# Shaping a nanobody against a nucleotidyltransferase domain

An aspartate on a β-strand places a negative charge right beside a patch of leucines and aromatic rings. This mixed surface belongs to our target, a nucleotidyltransferase domain-containing protein from Deinococci, and the binder is a nanobody.

Target sequence: MFNLERASEQAREHRVKRLELFGSAARGTPNPGDYDFLVEFEPLPPLEHGRMYLGLLDALEKLCDAKVDLLERTAIQNPYFLSAIEADRKVLYAA

Starting nanobody: QVQLVESGGSLVQPGGSLRLSCAASGRTYGIFHVGWFRQAPGKEREFVAAINWIDGSTNYADSAKGRFTLSRDNTKNTVYLQMNSLKPDDTAVYYCAASRFGGSGELDFEYGYWGQGTQVTVSS

The predicted pose of the binder on its target:
């Protein structure tokens, strides 16, 4: 079972500025086997950024016991996609 | 998640040209980089070129500069690698890869999604 306190702890440990859940898990629908997260990191040098991203992904997959789609907010440019997930988004951590 | 399929690999003569395609499907939103890597027999996989999906900037390995051009077609979620002035040393399996985070775009470990590869052979 997903643990909000554990997810928030992992976000802080990985230099996250903001972590949100979206998609079917955020809506509370039956688990389809995937979890969707939207992340924004502190400004980091590229190598450190990659290490934090991969570490967070691994931690979230372990917490969810499922595949995780971890998307950086800055990489999402499709306004229709952003609009579609807006009602679903749940803040799990904000620095 | 993201599926990548390369195409366009072929046998060509030295000095020839070839265009590789990489078609992305599945959950393609949130791609940060798409890159090309290659691996020749007995060698480590090496970086060739990458495009930053957010700002469109491109980056090339020294071996590719001036000869290879990376472009994209956002309407088809497809990346093209135009390879000109091909040399026998360009013989390799070429892999398309995609990342979801803002790294350098040049490092193998930054890429979480990989295609099966397409063979390019440059020989007379």
């Amino acid at each position: 079972m997903f643990n909000l306190e554990r997810a928030s702890e992992q976000a802080r440990e990985h230099r996250v500025k903001r972590l949100e859940l979206f998609g079917s898990a955020a809506r509370g629908t039956p688990n389809p086997g995937d979890y969707d997260f939207l992340v924004e990191f502190e400004p980091l040098p590229p190598l450190e950024h990659g290490r934090m991203y991969l570490g967070l992904l691994d931690a979230l997959e372990k917490l969810c016991d499922a595949k995780v789609d971890l998307l950086e907010r800055t990489a999402i440019q499709n306004p229709y996609f952003l609009s579609a997930i807006e009602a679903d988004r749940k803040v799990l951590y904000a620095a | 998640q993201v599926q990548l399929v390369e195409s366009g690999g072929s046998l060509v003569q030295p000095g020839g040209s070839l265009r590789l395609s990489c078609a992305a499907s599945g959950r393609t939103y949130g791609i940060f980089h798409v890159g090309w890597f290659r691996q020749a027999p007995g060698k480590e996989r090496e970086f060739v070129a990458a495009i930053n999906w957010i700002d469109g900037s491109t980056n090339y390995a020294d071996s590719a500069k001036g000869r290879f051009t990376l472009s994209r077609d956002n309407t088809k979620n497809t990346v093209y690698l135009q390879m000109n002035s091909l040399k026998p040393d360009d013989t390799a399996v070429y892999y398309c890869a995609a990342s979801r985070f803002g790294g350098s775009g040049e490092l193998d470990f930054e890429y979480g999604y990989w295609g099966q590869g397409t063979q390019v052979t440059v020989s007379s």

Residues are numbered sequentially along each chain, without an antibody numbering scheme. All structures and changes in binding here come from computation, not experiment.

That aspartate is the target's Asp69. It forms salt bridges with the nanobody's Arg27, in the CDR1 loop, and Arg100, in CDR3. Each variant is compared with the running best, initially the starting design.

## S104G

Ser104, in the nanobody's CDR3, only grazes the target's Pro46. Does so marginal a side chain matter?

Predicted binding is reduced. Glycine keeps the same faint contact, so the contacts offer no explanation, though its extra flexibility may make the loop costlier to order.

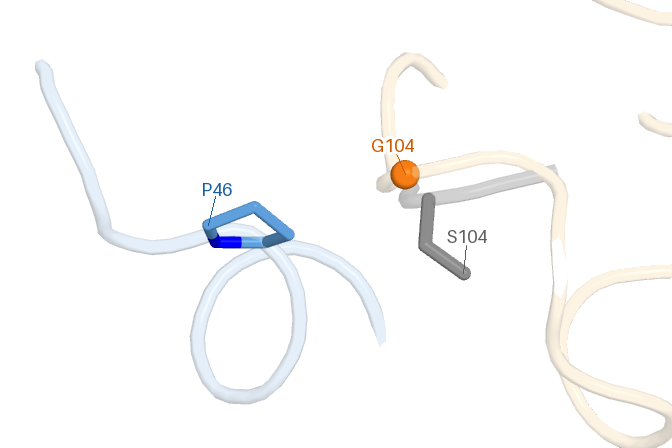
S104G near the target's Pro46, with the old side chain in gray, the new one in orange and target residues in blue. Only one of the repeated predictions is pictured each time, with dashes for its possible hydrogen bonds; the discussion ignores those that don't recur across predictions.

## Y29F

Tyr29, in CDR1, rests against the target's Leu71 and Phe81. What happens without its hydroxyl?

Predicted binding is essentially unchanged, and the running best stays. Phenylalanine touches the same residues, suggesting that the hydroxyl adds little.

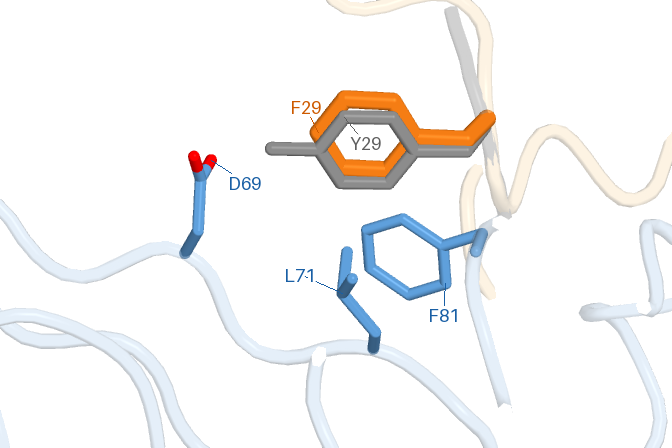
Y29F with the target's Asp69, Leu71 and Phe81.

## G103P

Gly103, in CDR3, brushes the target's Pro46. How does rigid proline fare here?

The variant comes out behind in the prediction and has no reliable pose. Proline restricts the backbone and removes its amide hydrogen, either of which could disturb the loop.

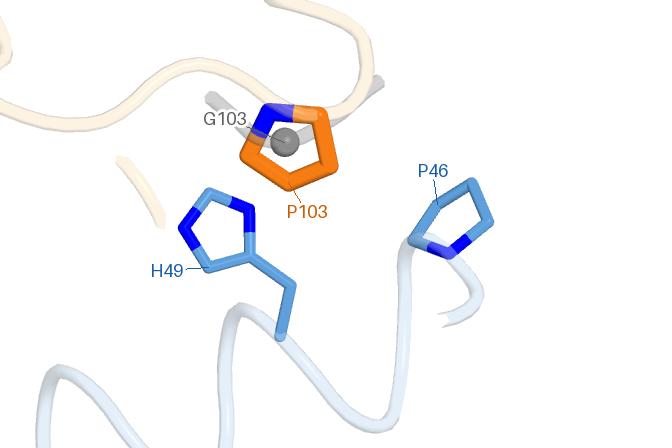
G103P with the target's Pro46 and His49.

## G102L

The nanobody's Gly102 makes a backbone hydrogen bond to the target's His49. What does adding a leucine side chain do?

It is strongly disfavored by the calculation, and the nanobody cannot be placed with confidence. The position may lack room, or need a backbone shape that glycine adopts most easily.

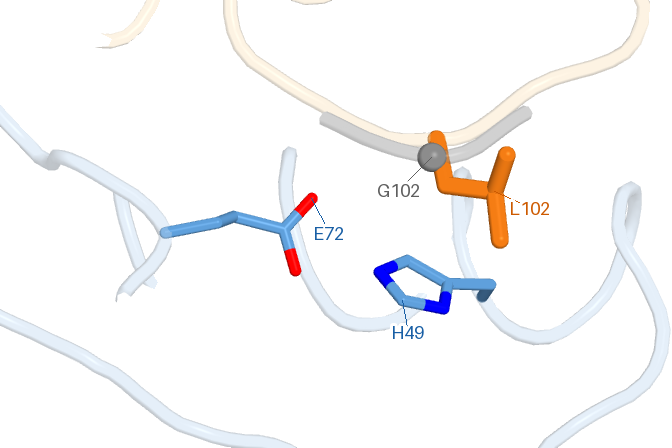
G102L with the target's His49 and Glu72.

## Y113T

Tyr113, late in CDR3, makes only slight contact with the target's Asp69. How does the smaller threonine compare?

It underperforms in silico. Threonine makes no lasting contact, and the nanobody's Arg27 stops packing against Asp69. The ring may help organize the side chains around that charge.

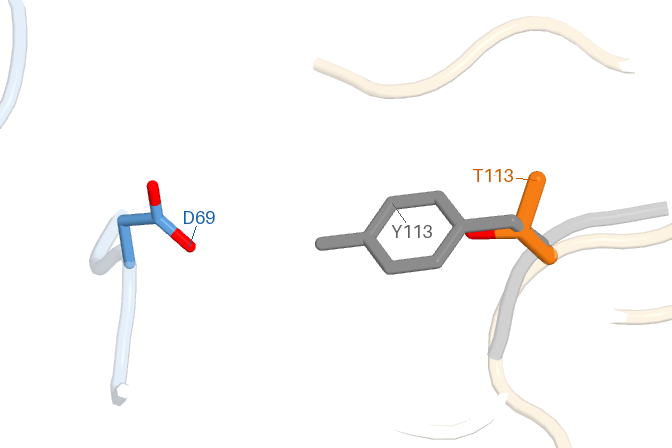
Y113T with the target's Asp69.

## G102D

Back at Gly102, whose backbone bonds to the target's His49, what about aspartate, which is short and charged?

Predicted binding is sharply reduced, with no dependable pose. As with leucine, simply having a side chain may be the problem, and the target's nearby acidic residues could add repulsion.

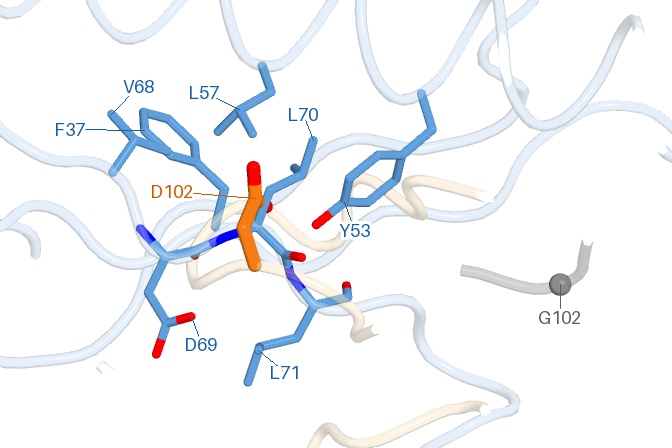
G102D laid onto the earlier design's pose, with target residues including Tyr53, Asp69 and Leu71.

## F101L

Phe101, in CDR3, lies against the target's Gly50, Tyr53, Leu54 and Glu72. Can leucine stand in for the ring?

The variant falls far behind in the prediction, and its placement is uncertain. Hydrophobic character alone is evidently insufficient; leucine's branched shape may fit this spot poorly.

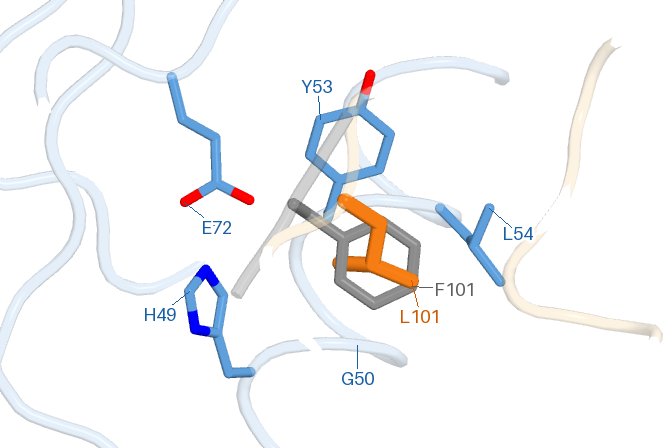
F101L with the target's His49, Gly50, Tyr53, Leu54 and Glu72.

## G30E

Gly30, in CDR1, lightly touches the target's Ala75 and Ile76. How does a long, acidic side chain fare there?

The calculation heavily disfavors it and settles on no convincing pose. Glutamate may crowd this close approach while bringing a charge against nonpolar groups.

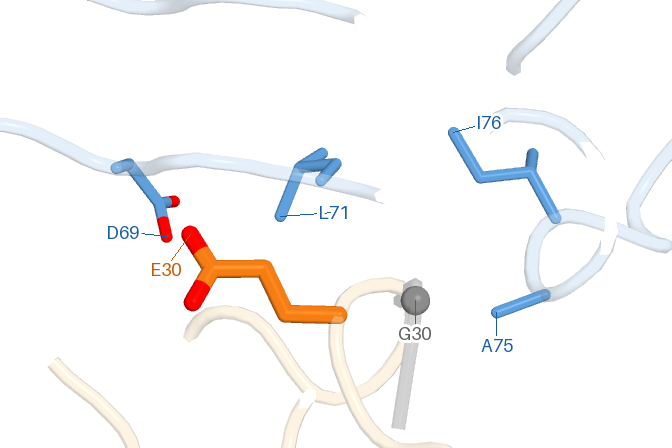
G30E laid onto the earlier design's pose, with the target's Asp69, Leu71, Ala75 and Ile76.

## R100V

The nanobody's Arg100 pairs with the target's Asp69 and leans on Leu71. What follows from trading it for a compact hydrophobe?

Predicted binding is reduced, and the pose becomes doubtful. Valine cannot form the salt bridge and probably lacks the reach to replace arginine's packing.

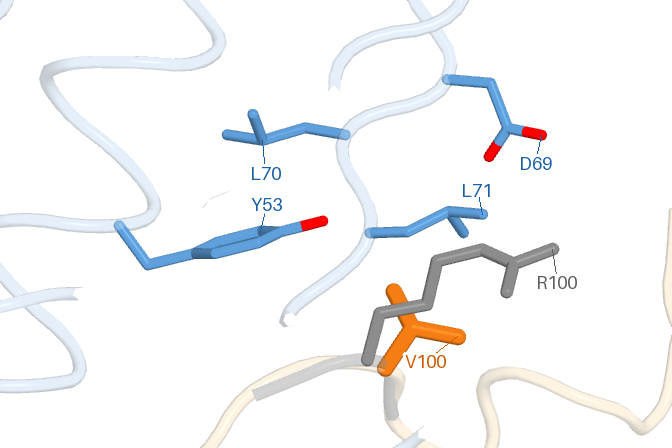
R100V with the target's Tyr53, Asp69, Leu70 and Leu71.

## F101Y

Tyrosine adds a hydroxyl to the Phe101 ring, which meets the target's Gly50, Tyr53, Leu54 and Glu72. Does that make a difference?

The variant underperforms in silico. The ring keeps its partners, but the nanobody's Arg27 loses its packing on Asp69. The extra bulk may nudge the whole binder slightly.

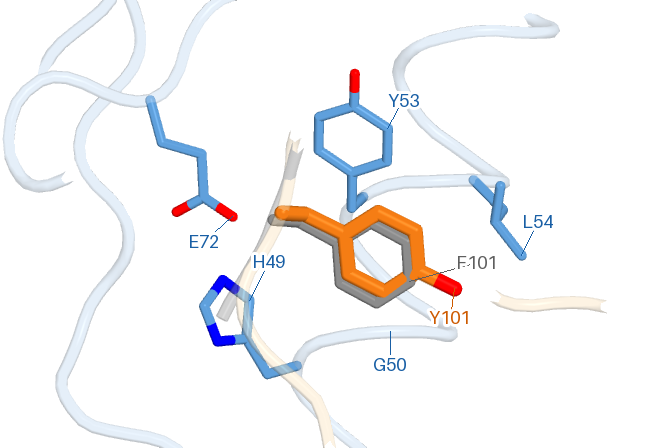
F101Y with the target's His49, Gly50, Tyr53, Leu54 and Glu72.

## G103A

Gly103 sits at the interface's edge, just touching the target's Pro46. What does a single methyl group do here?

The prediction is about level, so the running best stands. Alanine still grazes Pro46, although the nanobody's Tyr29 slips off Leu71. Proline's earlier cost may therefore reflect its backbone constraints.

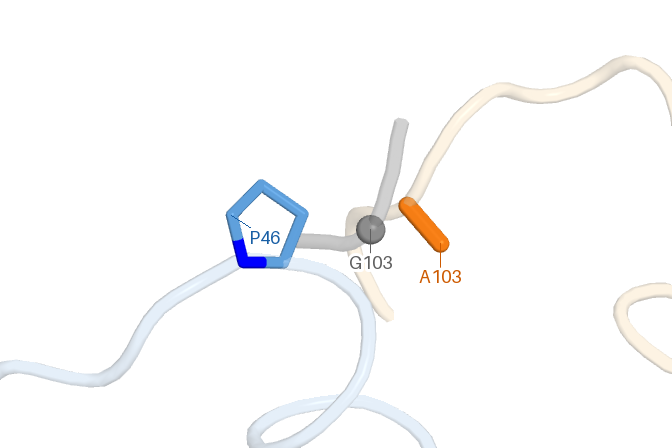
G103A with the target's Pro46.

## F109V

Phe109, in CDR3, covers the target's helical Leu47 and Leu54. Is valine enough for this patch?

It comes out behind in the prediction. Valine barely reaches Leu54 and leaves Leu47, while the nanobody's Arg27 no longer packs on Asp69. The patch seems to need a larger nonpolar surface.

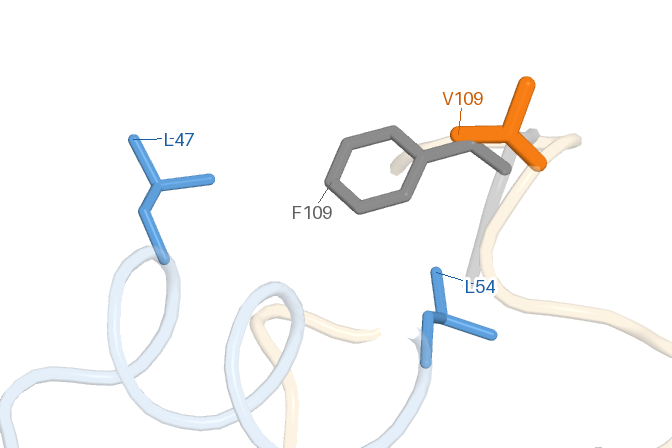
F109V with the target's Leu47 and Leu54.

## G102R

What if Gly102, with its backbone bond to the target's His49, becomes a flexible, positive arginine?

Predicted binding is reduced, though less severely than with leucine or aspartate, and no trustworthy pose emerges. Nonpolar, negative and positive replacements all trail glycine, pointing to space or backbone geometry as the constraint.

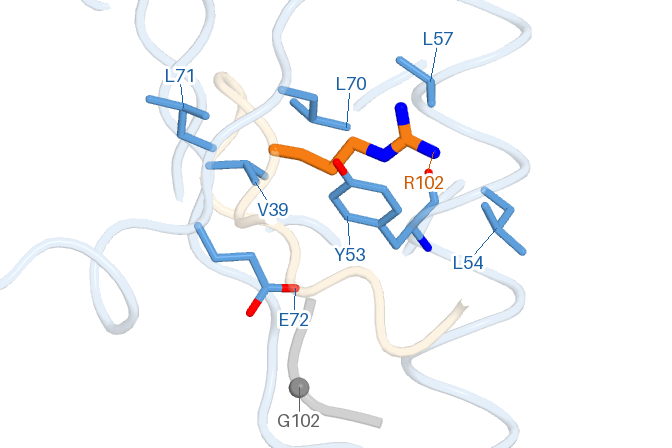
G102R laid onto the earlier design's pose, with target residues including Tyr53, Leu54, Leu71 and Glu72.

## R100Q

Glutamine is fairly long and can donate hydrogen bonds. Can it take over Arg100's contacts with the target's Asp69 and Leu71?

It underperforms badly in silico, leaving the pose unresolved. A neutral amide apparently cannot replace the charge pair, though the contacts do not reveal why it trails valine.

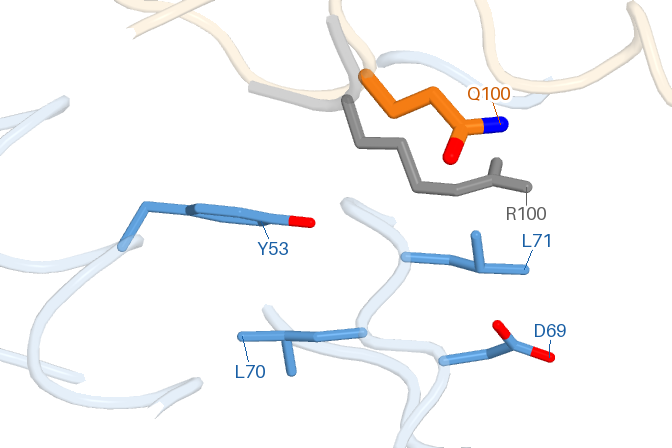
R100Q with the target's Tyr53, Asp69, Leu70 and Leu71.

## G30A

Gly30 skims the target's Ala75 and Ile76. How does alanine, the smallest possible addition, compare?

It is disfavored by the calculation, less so than glutamate, and again the pose is uncertain. Since even a methyl carries a cost, tight space or a glycine-dependent turn seems likely.

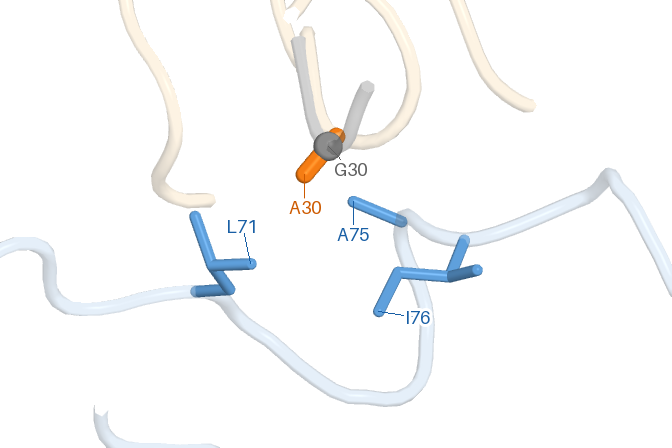
G30A with the target's Leu71, Ala75 and Ile76.

## Y29N

Asparagine replaces the Tyr29 ring, which lies on the target's Leu71 and Phe81, with a small amide. What is the effect?

Predicted binding is improved, and Y29N becomes the running best. Asn29 keeps Phe81 but releases Leu71. The nanobody's Arg27 now packs on the target's Phe22 and Leu71 instead of Asp69, and Arg100 gains Tyr53. Meanwhile, Gly102 loses its bond to His49, and Phe109 leaves Leu47.

Given that phenylalanine made little difference, removing the ring may be what lets the arginines settle against the target.

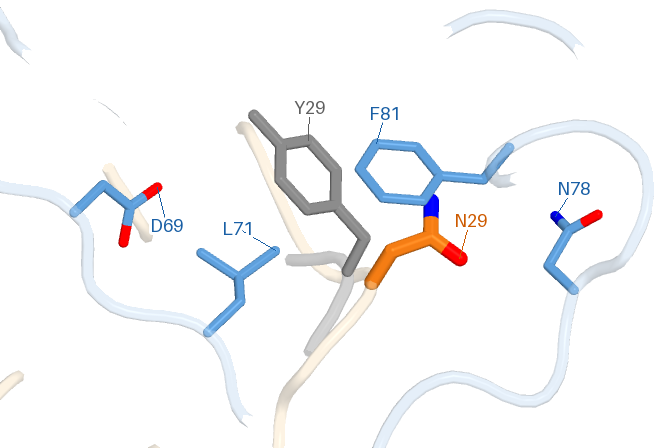
Y29N with the target's Asp69, Leu71, Asn78 and Phe81.

## R100H

With Asn29 in place, Arg100 packs on the target's Tyr53 and Leu71 while pairing with Asp69. Can histidine do these jobs?

The variant lands far behind the running best in the prediction, without a credible pose. Histidine is shorter and mostly uncharged at neutral pH. Like valine and glutamine, it lacks the combination of reach and charge that this position appears to need.

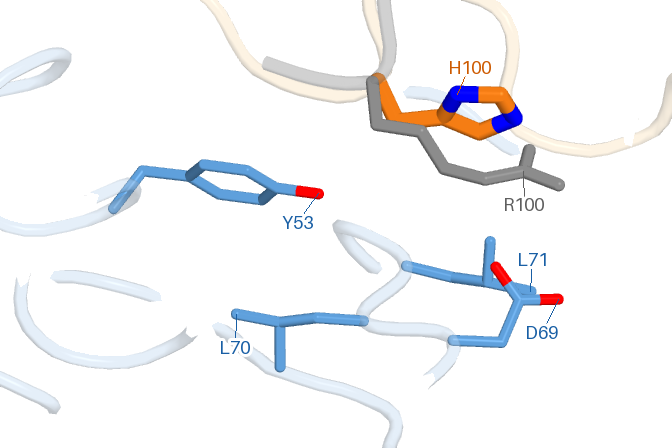
R100H with the target's Tyr53, Asp69, Leu70 and Leu71.

## F101N

In the running best, Phe101 contacts the target's Gly50, Tyr53 and Leu54. How does asparagine fare in its place?

It outperforms by a wide margin in silico and becomes the running best, with Asn29 retained. Asn101 packs only on Tyr53. The nanobody's Phe32 gains contact with the target's Glu72, and Gly102 forms a backbone hydrogen bond to that same glutamate, while Tyr113 loses a hydrogen bond to Asp69.

A compact polar residue may let the loop reseat toward Glu72. Leucine is also smaller than phenylalanine, so size alone seems an unlikely explanation, although leucine and tyrosine were tried only before Y29N.

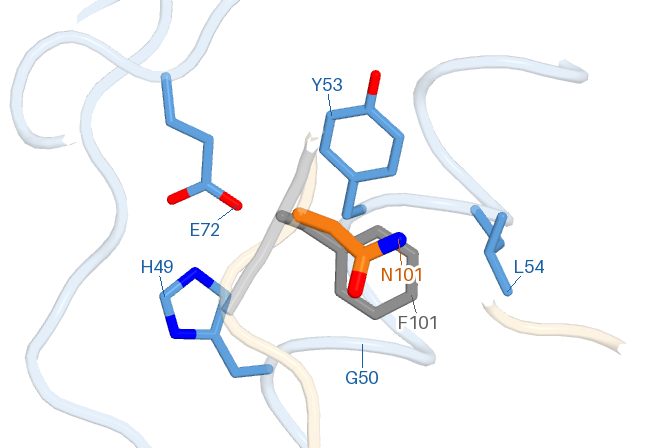
F101N with the target's His49, Gly50, Tyr53, Leu54 and Glu72.

## The resulting design

The best design overall is Y29N/F101N. Its predicted binding is greatly improved over the start, and its interface is modelled with confidence.

Final nanobody: QVQLVESGGSLVQPGGSLRLSCAASGRTNGIFHVGWFRQAPGKEREFVAAINWIDGSTNYADSAKGRFTLSRDNTKNTVYLQMNSLKPDDTAVYYCAASRNGGSGELDFEYGYWGQGTQVTVSS

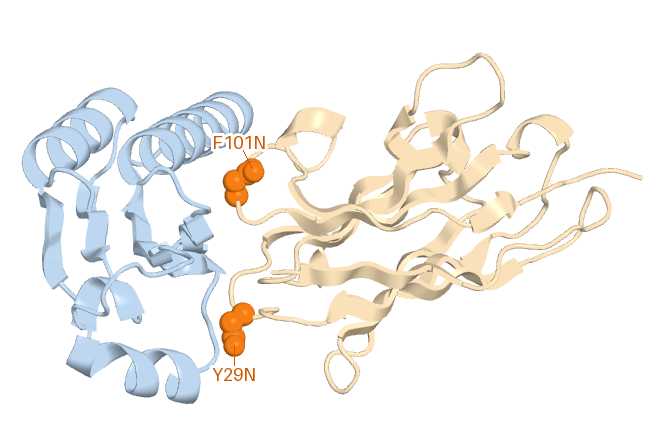
The whole final complex, with the target in pale blue, the nanobody in pale orange and the side chains that differ from the start as orange spheres.

## What this target wants

The predictions favor long, positive side chains facing the target's acidic strand residues. The nanobody's Arg100 pairs with Asp69 and packs on Tyr53 and Leu71. Arg27, never itself mutated, bridges Asp36 and Asp69 and rests on Phe22.

They also favor small amides at binder positions 29 and 101, against the target's Phe81 and Tyr53 respectively, although Asn101 was assessed only alongside Asn29. Position 109 prefers a large hydrophobe over Leu54. Glycine suits positions 30 and 102, the latter bonding through its backbone to Glu72. The untested Phe32 and Ile54 of the nanobody cover the target's Ala75, with Ile54 adding a backbone bond to Gln77.

In the binder, the calculations argue against replacing Arg100, adding side chains at 30 or 102, placing leucine or tyrosine at 101 or proline at 103, and shrinking Ser104, Phe109 or Tyr113. They also caution against assuming that more hydrophobic contact is always better: here, both favored mutations give up an aromatic ring and let other residues find new partners.